# An antibody Fv against a helical face of a TPR domain protein

The surface this antibody covers is built mostly from helices. It combines a nonpolar stretch of valine, isoleucine and leucine with protruding arginines, a lysine, and a polar flank bearing acidic side chains. It belongs to a TPR_REGION domain-containing protein from Onchocercidae, and the sequence may represent just one domain.

Target sequence: MEWRNELDLYESGLQVCPNNAKIHYNIAKIMADNGDINRATVNYINALRLNPTYENAMNNLANIYLKYDRNIEAEQLLRKAIKIRPSFAAAWMNLGLAQLAQKRYKVNI

Starting Fv: VH: QVQLVQSGAEVKKPGASVKVSCKASGYTFTKKSLHWVRQAPGQGLEWMGETIEAVDLTTYNEKFKGKATMTRDTSTSTAYMELSSLRSEDTAVYYCTITKSIAYGFEYWGQGTLVTVSS VL: DIVMTQTPLSLSVTPGQPASISCRSSQSLFDSGGSNYLEWYLQKPGQSPKLLIYKVTNRFSGVPDRFSGSGSGTDFTLKISRVEAEDVGVYYCFQRDVLPYTFGQGTKLEIK

Predicted complex (target, then binder):
């Protein structure tokens, strides 16, 4: 598969530069796009371990959390991402979705 | 020299709660992630969850969601794990451990805290 | 959850003889150029666990060269070329590839 070749390249980069947060971020994107949500989650978390202010990783991890109804955790990440980059339109949109989902949860309980 | 010093052994009755502490020294507390691992008597190791201190992100093993609450106090470089609604099955040694780099595993471990739940 | 299955669960070895411990994962761990987050730990009697091997094959600092790790996919092996008395304890494999992270059930190594 073409995405597996790109993935192999990024993972070869990790052997050379094991502390590169962007490589973990890119691996996570590929895995999420191909349905491997568990490994995508681990790699977004690794990107955040290496770069705690990586607002794109926060937004994308929060998007995974939204898909699985982890709306409080998603909101926490999105508020951090917006604090780092207030112009981050996708993070503001996802924050709205997280807040709306929490209102739906409260109504259904 | 990195050290993780845990609070002493606890004996609790079913239904109580307990808060285990893990005091860190020899590294910048906010620069590492800290994990909790349990070991029931005569049993193997079980990963419970992790806090990435710099992001204030906690990831739980779903098995322990609702049972364990992992918190921290950065002013004292201390991690905490609270176990609620204790049952006899919660009797175990609880370890804190850190990873310095994601390339490595758990390089440094606390001495463990025995929590005994007896009726 | 990925189940990590160790064999044997108990091993009795004459000093100076080799030992081999197998760890099998219930699904393939990601293996592209040595990116597997597969580790081996030793817990000596009365002690906390200690890291031996990380990323399948790499000895952690201070670990003797008689310890070696190998494997890929679902099958991983820890070998001790010549067992010494200080090697007594319980050995665990551990994966950090997929949440939740999971240990094998452990292999107790004893001296005959």
């Amino acid at each position: 598969m073409e995405w597996r070749n790109e993935l192999d390249l990024y993972e070869s980069g990790l052997q050379v530069c094991p502390n590169n947060a962007k490589i973990h971020y890119n691996i996570a994107k590929i895995m999420a796009d191909n349905g491997d949500i568990n490994r995508a989650t681990v790699n977004y978390i690794n990107a955040l371990r290496l770069n705690p202010t990586y607002e794109n990783a926060m937004n994308n991890l929060a998007n995974i959390y939204l898909k699985y109804d982890r709306n409080i955790e998603a909101e926490q990440l999105l508020r951090k991402a917006i604090k780092i980059r207030p112009s981050f339109a996708a993070a503001w949109m996802n924050l709205g979705l997280a807040q709306l989902a929490q209102k739906r949860y409260k109504v259904n309980i | 020299q990195v050290q993780l010093v845990q609070s002493g052994a606890e004996v609790k009755k079913p239904g109580a709660s307990v808060k285990v502490s893990c005091k860190a020294s020899g590294y910048t507390f906010t620069k590492k992630s800290l994990h909790w691992v349990r070991q029931a008597p005569g049993q193997g190791l079980e990963w419970m969850g992790e806090t990435i201190e710099a992001v204030d992100l906690t990831t739980y093993n779903e098995k322990f969601k609702g049972k364990a609450t992992m918190t921290r106090d950065t002013s004292t470089s201390t991690a905490y794990m609270e176990l609620s609604s204790l049952r006899s099955e919660d009797t175990a040694v609880y370890y804190c451990t850190i990873t310095k780099s994601i390339a490595y595993g758990f390089e440094y471990w606390g001495q463990g805290t025995l929590v005994t739940v007896s009726s | 959850d990925i189940v990590m299955t160790q064999t044997p669960l108990s091993l009795s070895v004459t000093p100076g003889q080799p030992a081999s411990i197998s760890c099998r994962s219930s699904q393939s761990l990601f293996d592209s150029g040595g990116s597997n987050y597969l580790e081996w730990y030793l817990q000596k009697p009365g002690q906390s666990p200690k890291l031996l091997i990380y990323k399948v094959t790499n000895r952690f600092s201070g670990v003797p060269d008689r310890f070696s790790g190998s494997g890929s996919g679902t099958d991983f092996t820890l070998k001790i070329s010549r067992v010494e008395a200080e090697d007594v304890g319980v050995y665990y494999c551990f994966q950090r590839d997929v949440l939740p992270y999971t240990f094998g059930q452990g292999t107790k190594l004893e001296i005959k």

All structures here come from modelling, and the effects on binding are predicted from them rather than measured. Binder residues carry H: for the heavy chain or L: for the light, target residues have no prefix, and numbering is sequential along each chain.

At the start, the heavy chain lies over Leu48, Arg49 and Pro52, while the light chain reaches Glu11, Arg39 and Val42. Each mutant is made from, and compared with, the best design so far, called the incumbent.

## Valine in place of H:Ile102

With valine in place of H:Ile102, in CDR-H3, the Fv is predicted to bind more tightly, and this mutant becomes the incumbent. Isoleucine rests against His24, Asn46, Arg49 and Leu50; valine, one carbon smaller, gives up only His24. Elsewhere, H:Ser33 gains a hydrogen bond to Arg49, and L:Leu99 a backbone hydrogen bond to Asn38. The smaller branched side chain may let both chains settle more favorably.

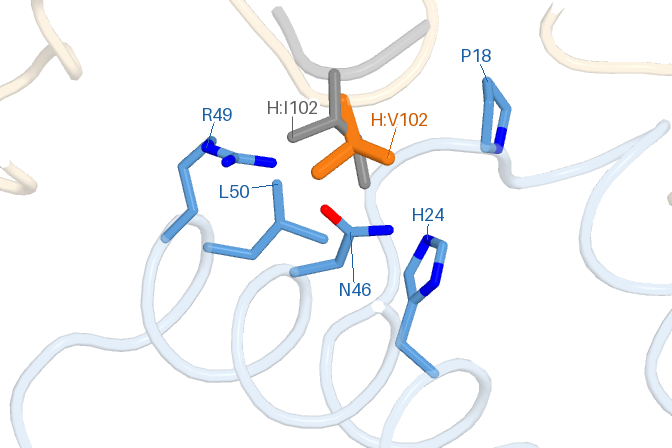
Valine (orange, new) in place of H:Ile102 (gray, old), with target residues His24, Asn46, Arg49 and Leu50 in blue. Here and below, any dashes link polar atoms that lie close in one sampled model; the text follows the consensus of the predictions, so the two can differ.

## Glutamate in place of H:Ser101, leucine in place of L:Gly34

Glutamate in place of H:Ser101, together with leucine in place of L:Gly34, gives a mutant predicted to bind more weakly, and neither mutation is kept. The CDR-H3 serine hydrogen-bonds to Asn19, which glutamate only grazes. In CDR-L1, leucine brushes Glu11, Ser12 and Gln15 where glycine has no lasting contact, and L:Phe30 loses Leu7 and Ile27. Either mutation could be responsible.

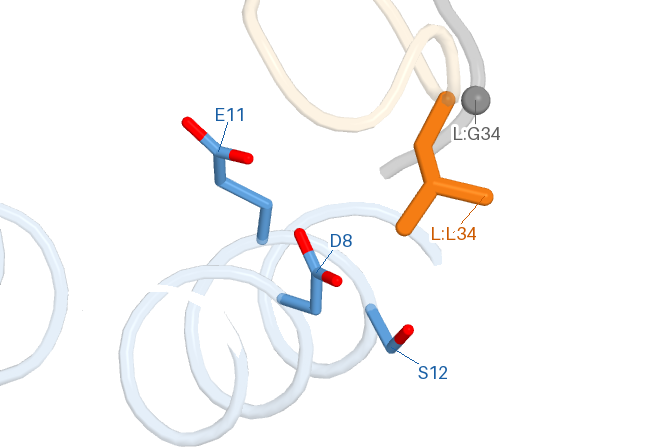
Leucine in place of L:Gly34, with Asp8, Glu11 and Ser12 of the target.

## Glutamate in place of H:Lys31, isoleucine in place of H:Val55

Predicted binding is about the same with glutamate in place of H:Lys31 and isoleucine in place of H:Val55, so the incumbent stays. The charge reversal falls at a CDR-H1 position that makes no persistent contact in either form. In CDR-H2, isoleucine keeps valine's contact with Pro52 and adds a backbone hydrogen bond to Lys80, without evident net benefit.

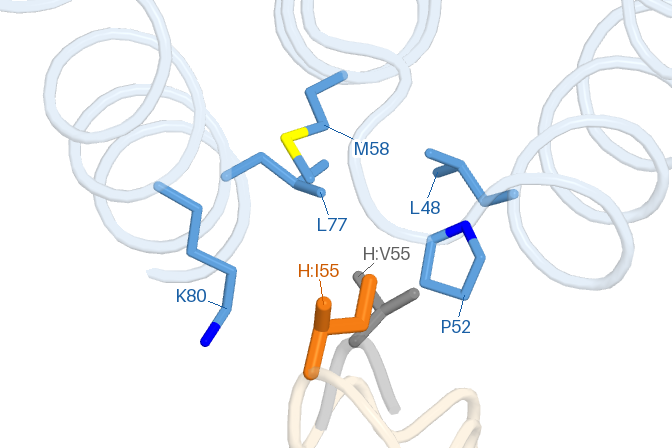
Isoleucine in place of H:Val55, with target residues Leu48, Pro52 and Lys80.

## Leucine in place of H:Ala54, asparagine in place of L:Gly33

A mutant carrying leucine in place of H:Ala54 and asparagine in place of L:Gly33 is predicted to bind much as the incumbent does, and is set aside. The larger CDR-H2 side chain still meets only Pro52. In CDR-L1, a hydrogen bond between the backbones of glycine and Glu11 gives way to one with Ser12, plausibly an even exchange.

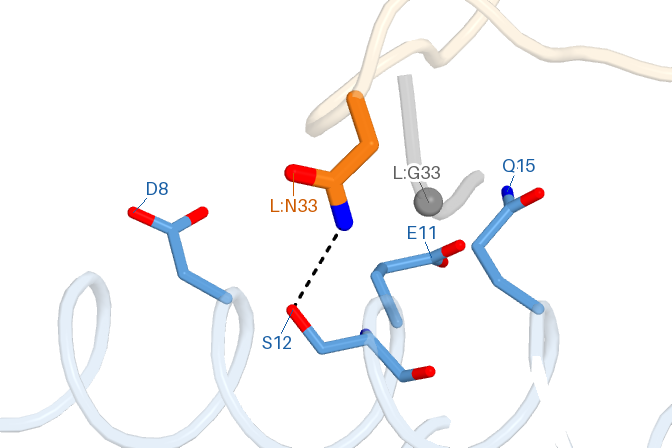
Asparagine in place of L:Gly33, with the target's Glu11, Ser12 and Gln15.

## Leucine in place of H:Ile52 and L:Gly34

Leucine in place of both H:Ile52 and L:Gly34 leaves predicted binding essentially level, and the incumbent stands. Moving the branch point of the CDR-H2 side chain shifts its contact from Ile45 to Leu48 while preserving Arg49. The light-chain leucine merely skims Glu11 and Gln15. New packing of H:Leu57 on Tyr65 and L:Leu99 on Thr41 may offset contacts that L:Phe30 loses.

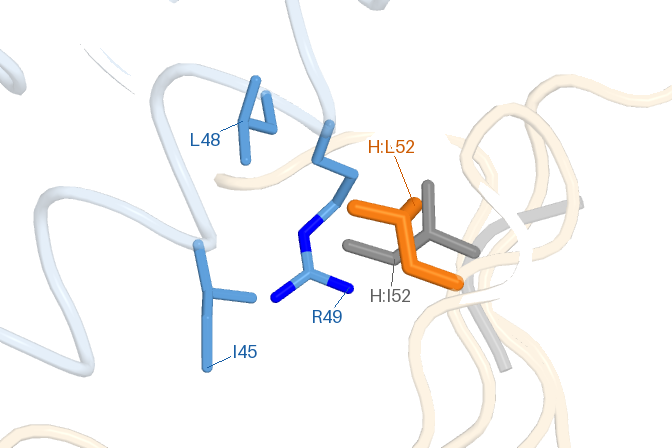
Leucine in place of H:Ile52, with target residues Ile45, Leu48 and Arg49.

## Aspartate in place of L:Phe30, threonine in place of L:Asp97

With aspartate in place of L:Phe30 and threonine in place of L:Asp97, the Fv is predicted to bind more weakly, and both mutations are dropped. The CDR-L1 phenylalanine lies against Leu7, Glu11, Ile27, Met31 and Arg39, whereas aspartate finds no stable partner. In CDR-L3, neutral threonine cannot keep the salt bridge to Arg39 and only brushes Val42. This mutant cannot separate the two losses.

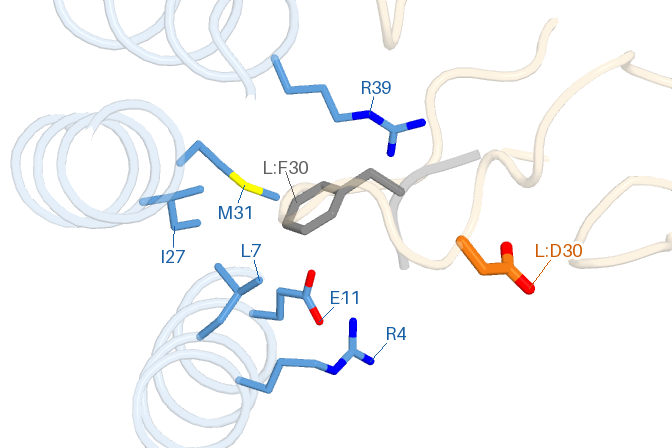
Aspartate in place of L:Phe30, with Leu7, Glu11, Ile27, Met31 and Arg39 of the target.

## Aspartate in place of L:Phe30

Aspartate in place of L:Phe30, on its own, yields an Fv predicted to bind more weakly, so phenylalanine stays. The ring's contacts vanish, and the unchanged L:Asp97 loses its salt bridge to Arg39 as well. A short, charged side chain probably suits this partly nonpolar patch poorly, especially near Glu11, and the ring may also help position Arg39.

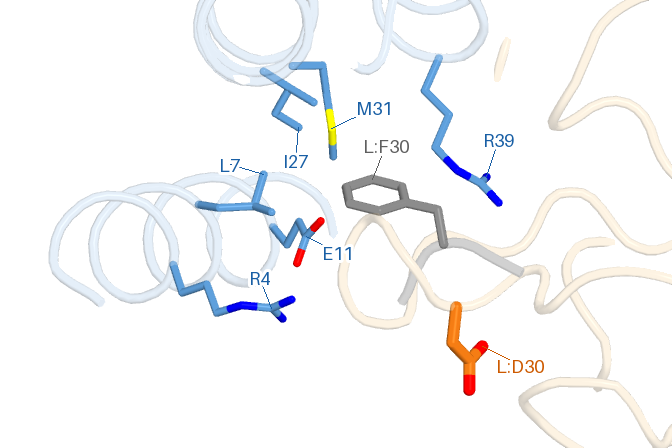
Aspartate in place of L:Phe30 as a single mutation, with target residues Leu7, Glu11, Ile27, Met31 and Arg39.

## Arginine in place of L:Leu99

The mutant with arginine in place of L:Leu99 is predicted to bind far more weakly and is discarded. This CDR-L3 leucine sits against Val42 and makes a backbone hydrogen bond to Asn38. The mutant cannot be placed reliably on the target, so its contacts are unknown. A long, charged side chain is presumably hard to accommodate against a nonpolar helix surface.

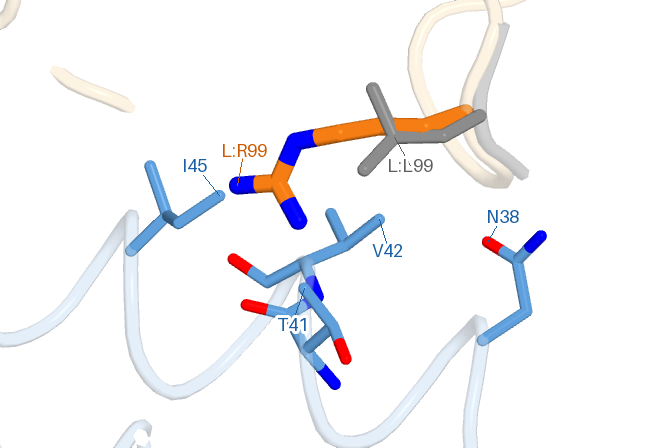
Arginine in place of L:Leu99, overlaid on the incumbent's pose, with target residues Asn38, Thr41, Val42 and Ile45.

## Asparagine in place of L:Asp97

Asparagine in place of L:Asp97 weakens predicted binding, and aspartate is retained. The amide has nearly the same shape but no charge, and the salt bridge to Arg39 gives way to glancing contact with Arg39 and Val42. L:Phe30 also loses Ile27, Met31 and Arg39. The two light-chain residues thus appear to support each other around this arginine.

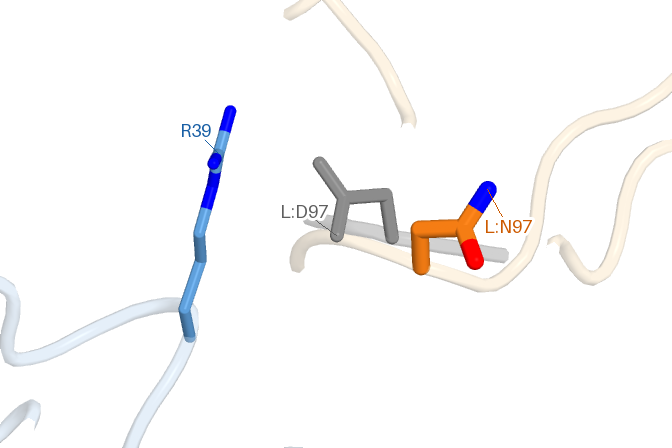
Asparagine in place of L:Asp97, with the target's Arg39.

## Lysine in place of H:Leu57, isoleucine in place of L:Asp97

Given lysine in place of H:Leu57 and isoleucine in place of L:Asp97, the Fv is predicted to bind far more weakly, and the incumbent remains. No trustworthy arrangement of the complex emerges. In the incumbent, the CDR-H2 leucine lightly touches Ile45, Leu48, Leu61, Tyr65 and Leu77. Lysine would bring charge to this hydrophobic patch while isoleucine deprives Arg39 of its salt bridge; both may contribute.

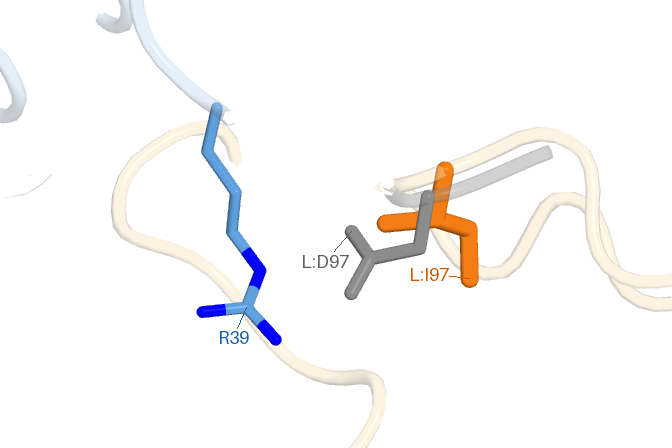
Isoleucine in place of L:Asp97, overlaid on the incumbent's pose, with the target's Arg39.

## Methionine in place of H:Glu50, arginine in place of H:Ser101

Methionine in place of H:Glu50 and arginine in place of H:Ser101 produce a mutant predicted to bind more weakly, which is not carried forward. The CDR-H2 glutamate forms a salt bridge with Arg49; methionine leans on Ile45 instead. The new arginine grazes Arg49, and the bridge between L:Asp97 and Arg39 disappears. Removing negative charge and adding positive charge near Arg49 could each be unfavorable.

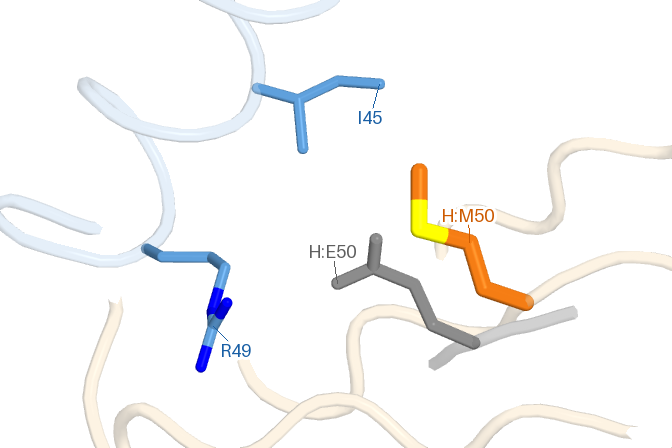
Methionine in place of H:Glu50, with target residues Ile45 and Arg49.

## Leucine in place of H:Ile52, glutamine in place of H:Thr99

The mutant with leucine in place of H:Ile52 and glutamine in place of H:Thr99 is predicted to bind more tightly and becomes the incumbent. Leucine again trades Ile45 for Leu48. In CDR-H3, glutamine, like threonine, makes only slight contact with Arg49. Elsewhere, H:Leu57 gains Tyr65 and Leu77, L:Leu99 gains Thr41, and L:Arg96 is no longer close to Arg49, which may relieve repulsion.

The same leucine brings no net gain in its earlier pairing, which suggests a role for glutamine or for the combination, but glutamine's own contacts do not explain the result.

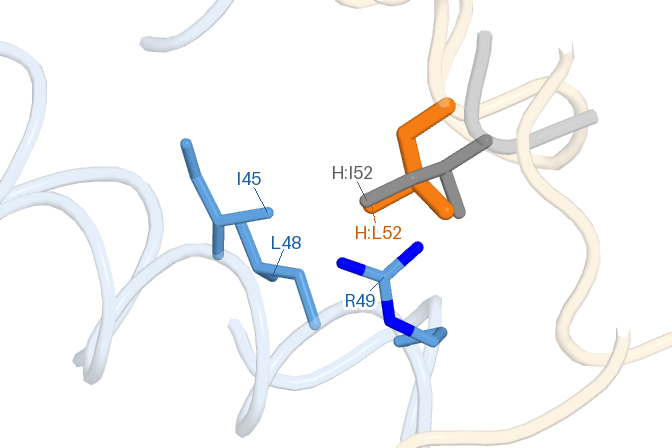
Leucine in place of H:Ile52, with Ile45, Leu48 and Arg49 of the target.

## Threonine in place of H:Val55 and L:Leu99

With threonine in place of both H:Val55 and L:Leu99, the Fv is predicted to bind far more weakly, and neither mutation survives. In the incumbent, valine meets Pro52 and leucine covers Thr41 and Val42; the mutant has no dependable binding geometry. Adding hydroxyl groups at two nonpolar contacts is a plausible cause, though their shares are unknown.

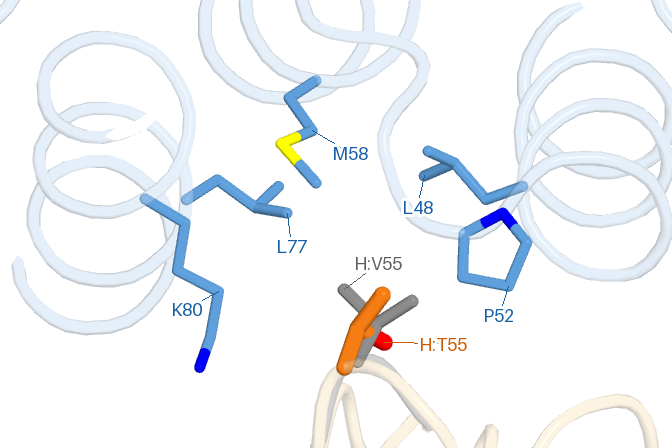
Threonine in place of H:Val55, with target residues Leu48, Pro52 and Lys80.

## Arginine in place of L:Gly33, glutamine in place of L:Leu99

Arginine in place of L:Gly33, paired with glutamine in place of L:Leu99, lowers predicted affinity, so the incumbent holds. Arginine exchanges a backbone hydrogen bond to Gln15 for a hydrogen bond to Ser12. Glutamine loses leucine's packing and its bond to Asn38, only skimming Val42 and Ile45, and L:Tyr101 also leaves Val42. This fits a preference for a nonpolar side chain beside that valine.

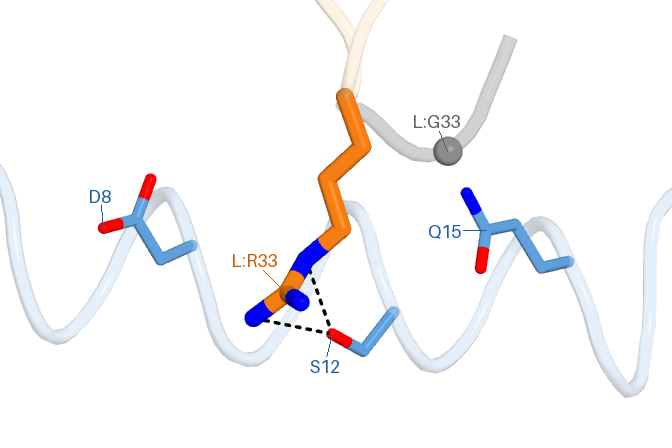
Arginine in place of L:Gly33, with the target's Asp8, Ser12 and Gln15.

## Tyrosine in place of H:Leu52, proline in place of H:Ala54

Tyrosine in place of H:Leu52 and proline in place of H:Ala54 give a mutant predicted to bind more tightly, and it takes over as incumbent. Tyrosine preserves the packing against Leu48 and Arg49 and adds a hydrogen bond to the Leu48 backbone. Proline, like alanine, rests on Pro52 and may stiffen CDR-H2. Nearby, H:Asp56 gains a salt bridge to Lys80, and H:Leu57 trades Leu77 for Ile45 and Leu61. Neither mutation is tested alone, so the gain belongs to the pair.

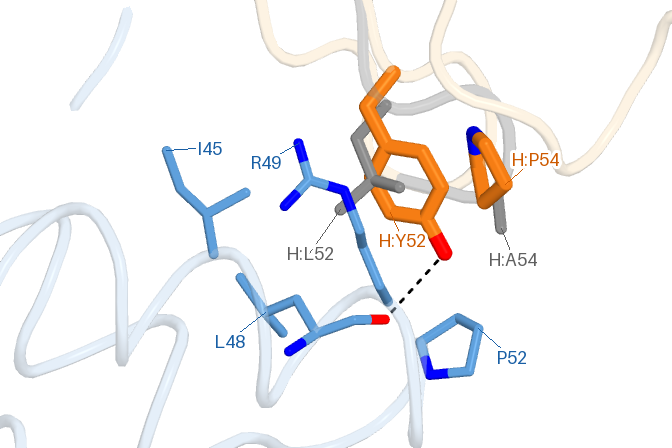
Tyrosine in place of H:Leu52 and proline in place of H:Ala54, with target residues Ile45, Leu48, Arg49 and Pro52.

## Leucine in place of L:Gly34

With leucine in place of L:Gly34 alone, the Fv is predicted to bind about as tightly as before, and glycine stays. A faint contact with Gln15 becomes a faint one with Glu11. This position seems to have room for bulk but little use for it.

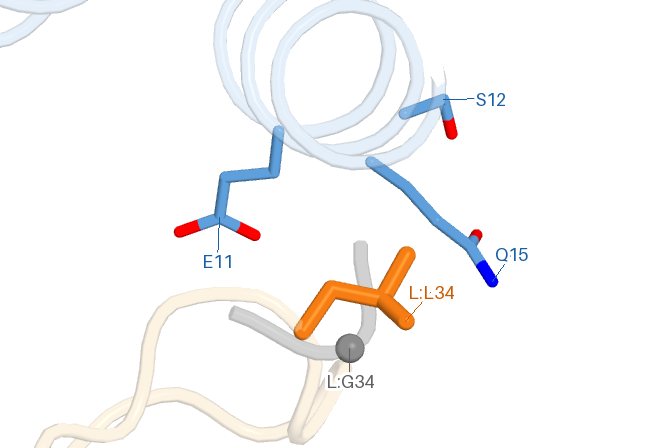
Leucine in place of L:Gly34, with target residues Glu11, Ser12 and Gln15.

## The resulting Fv and the target's preferences

The best design overall is predicted to bind far more tightly than the starting Fv. Its mutations are all in the heavy chain, which now carries H:Tyr52, H:Pro54, H:Gln99 and H:Val102.

Final Fv: VH: QVQLVQSGAEVKKPGASVKVSCKASGYTFTKKSLHWVRQAPGQGLEWMGETYEPVDLTTYNEKFKGKATMTRDTSTSTAYMELSSLRSEDTAVYYCTIQKSVAYGFEYWGQGTLVTVSS VL: DIVMTQTPLSLSVTPGQPASISCRSSQSLFDSGGSNYLEWYLQKPGQSPKLLIYKVTNRFSGVPDRFSGSGSGTDFTLKISRVEAEDVGVYYCFQRDVLPYTFGQGTKLEIK

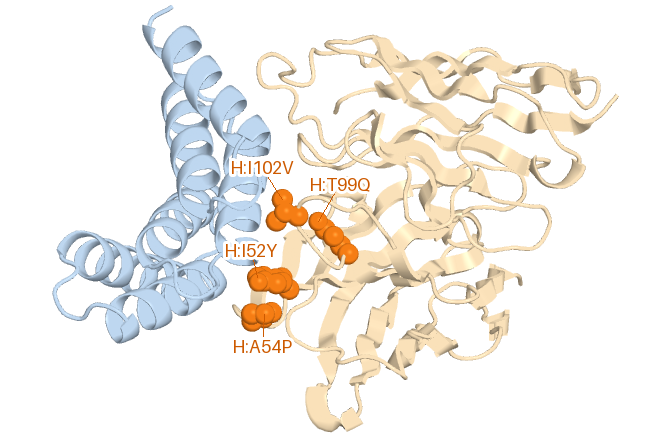
The whole final complex, with the target pale blue, the binder pale orange and the side chains that differ from the start as orange spheres.

The predictions favor a binder that surrounds Arg49 with complementary groups. In the confidently modelled final interface, H:Glu50 supplies negative charge, H:Ser33 and H:Gln99 supply hydrogen bonds, and aromatic H:Tyr52 and compact H:Val102 supply packing. Nonpolar side chains are favored on the surrounding surface: H:Pro54 and H:Val55 on Pro52, H:Leu57 among Ile45, Leu61 and Tyr65, and especially L:Leu99 on Thr41 and Val42. An acid, H:Asp56, complements Lys80.

The predictions also favor keeping the ring of L:Phe30 and the charge of L:Asp97, since replacing either alone weakens computed binding in an earlier incumbent, although neither is among the final model's steady contacts. They argue against charged or polar replacements for L:Leu99 and, on the less direct evidence of paired mutations, against charge at H:Leu57 or a more positive environment around Arg49. Extra bulk at L:Gly33 or L:Gly34 brings no predicted benefit.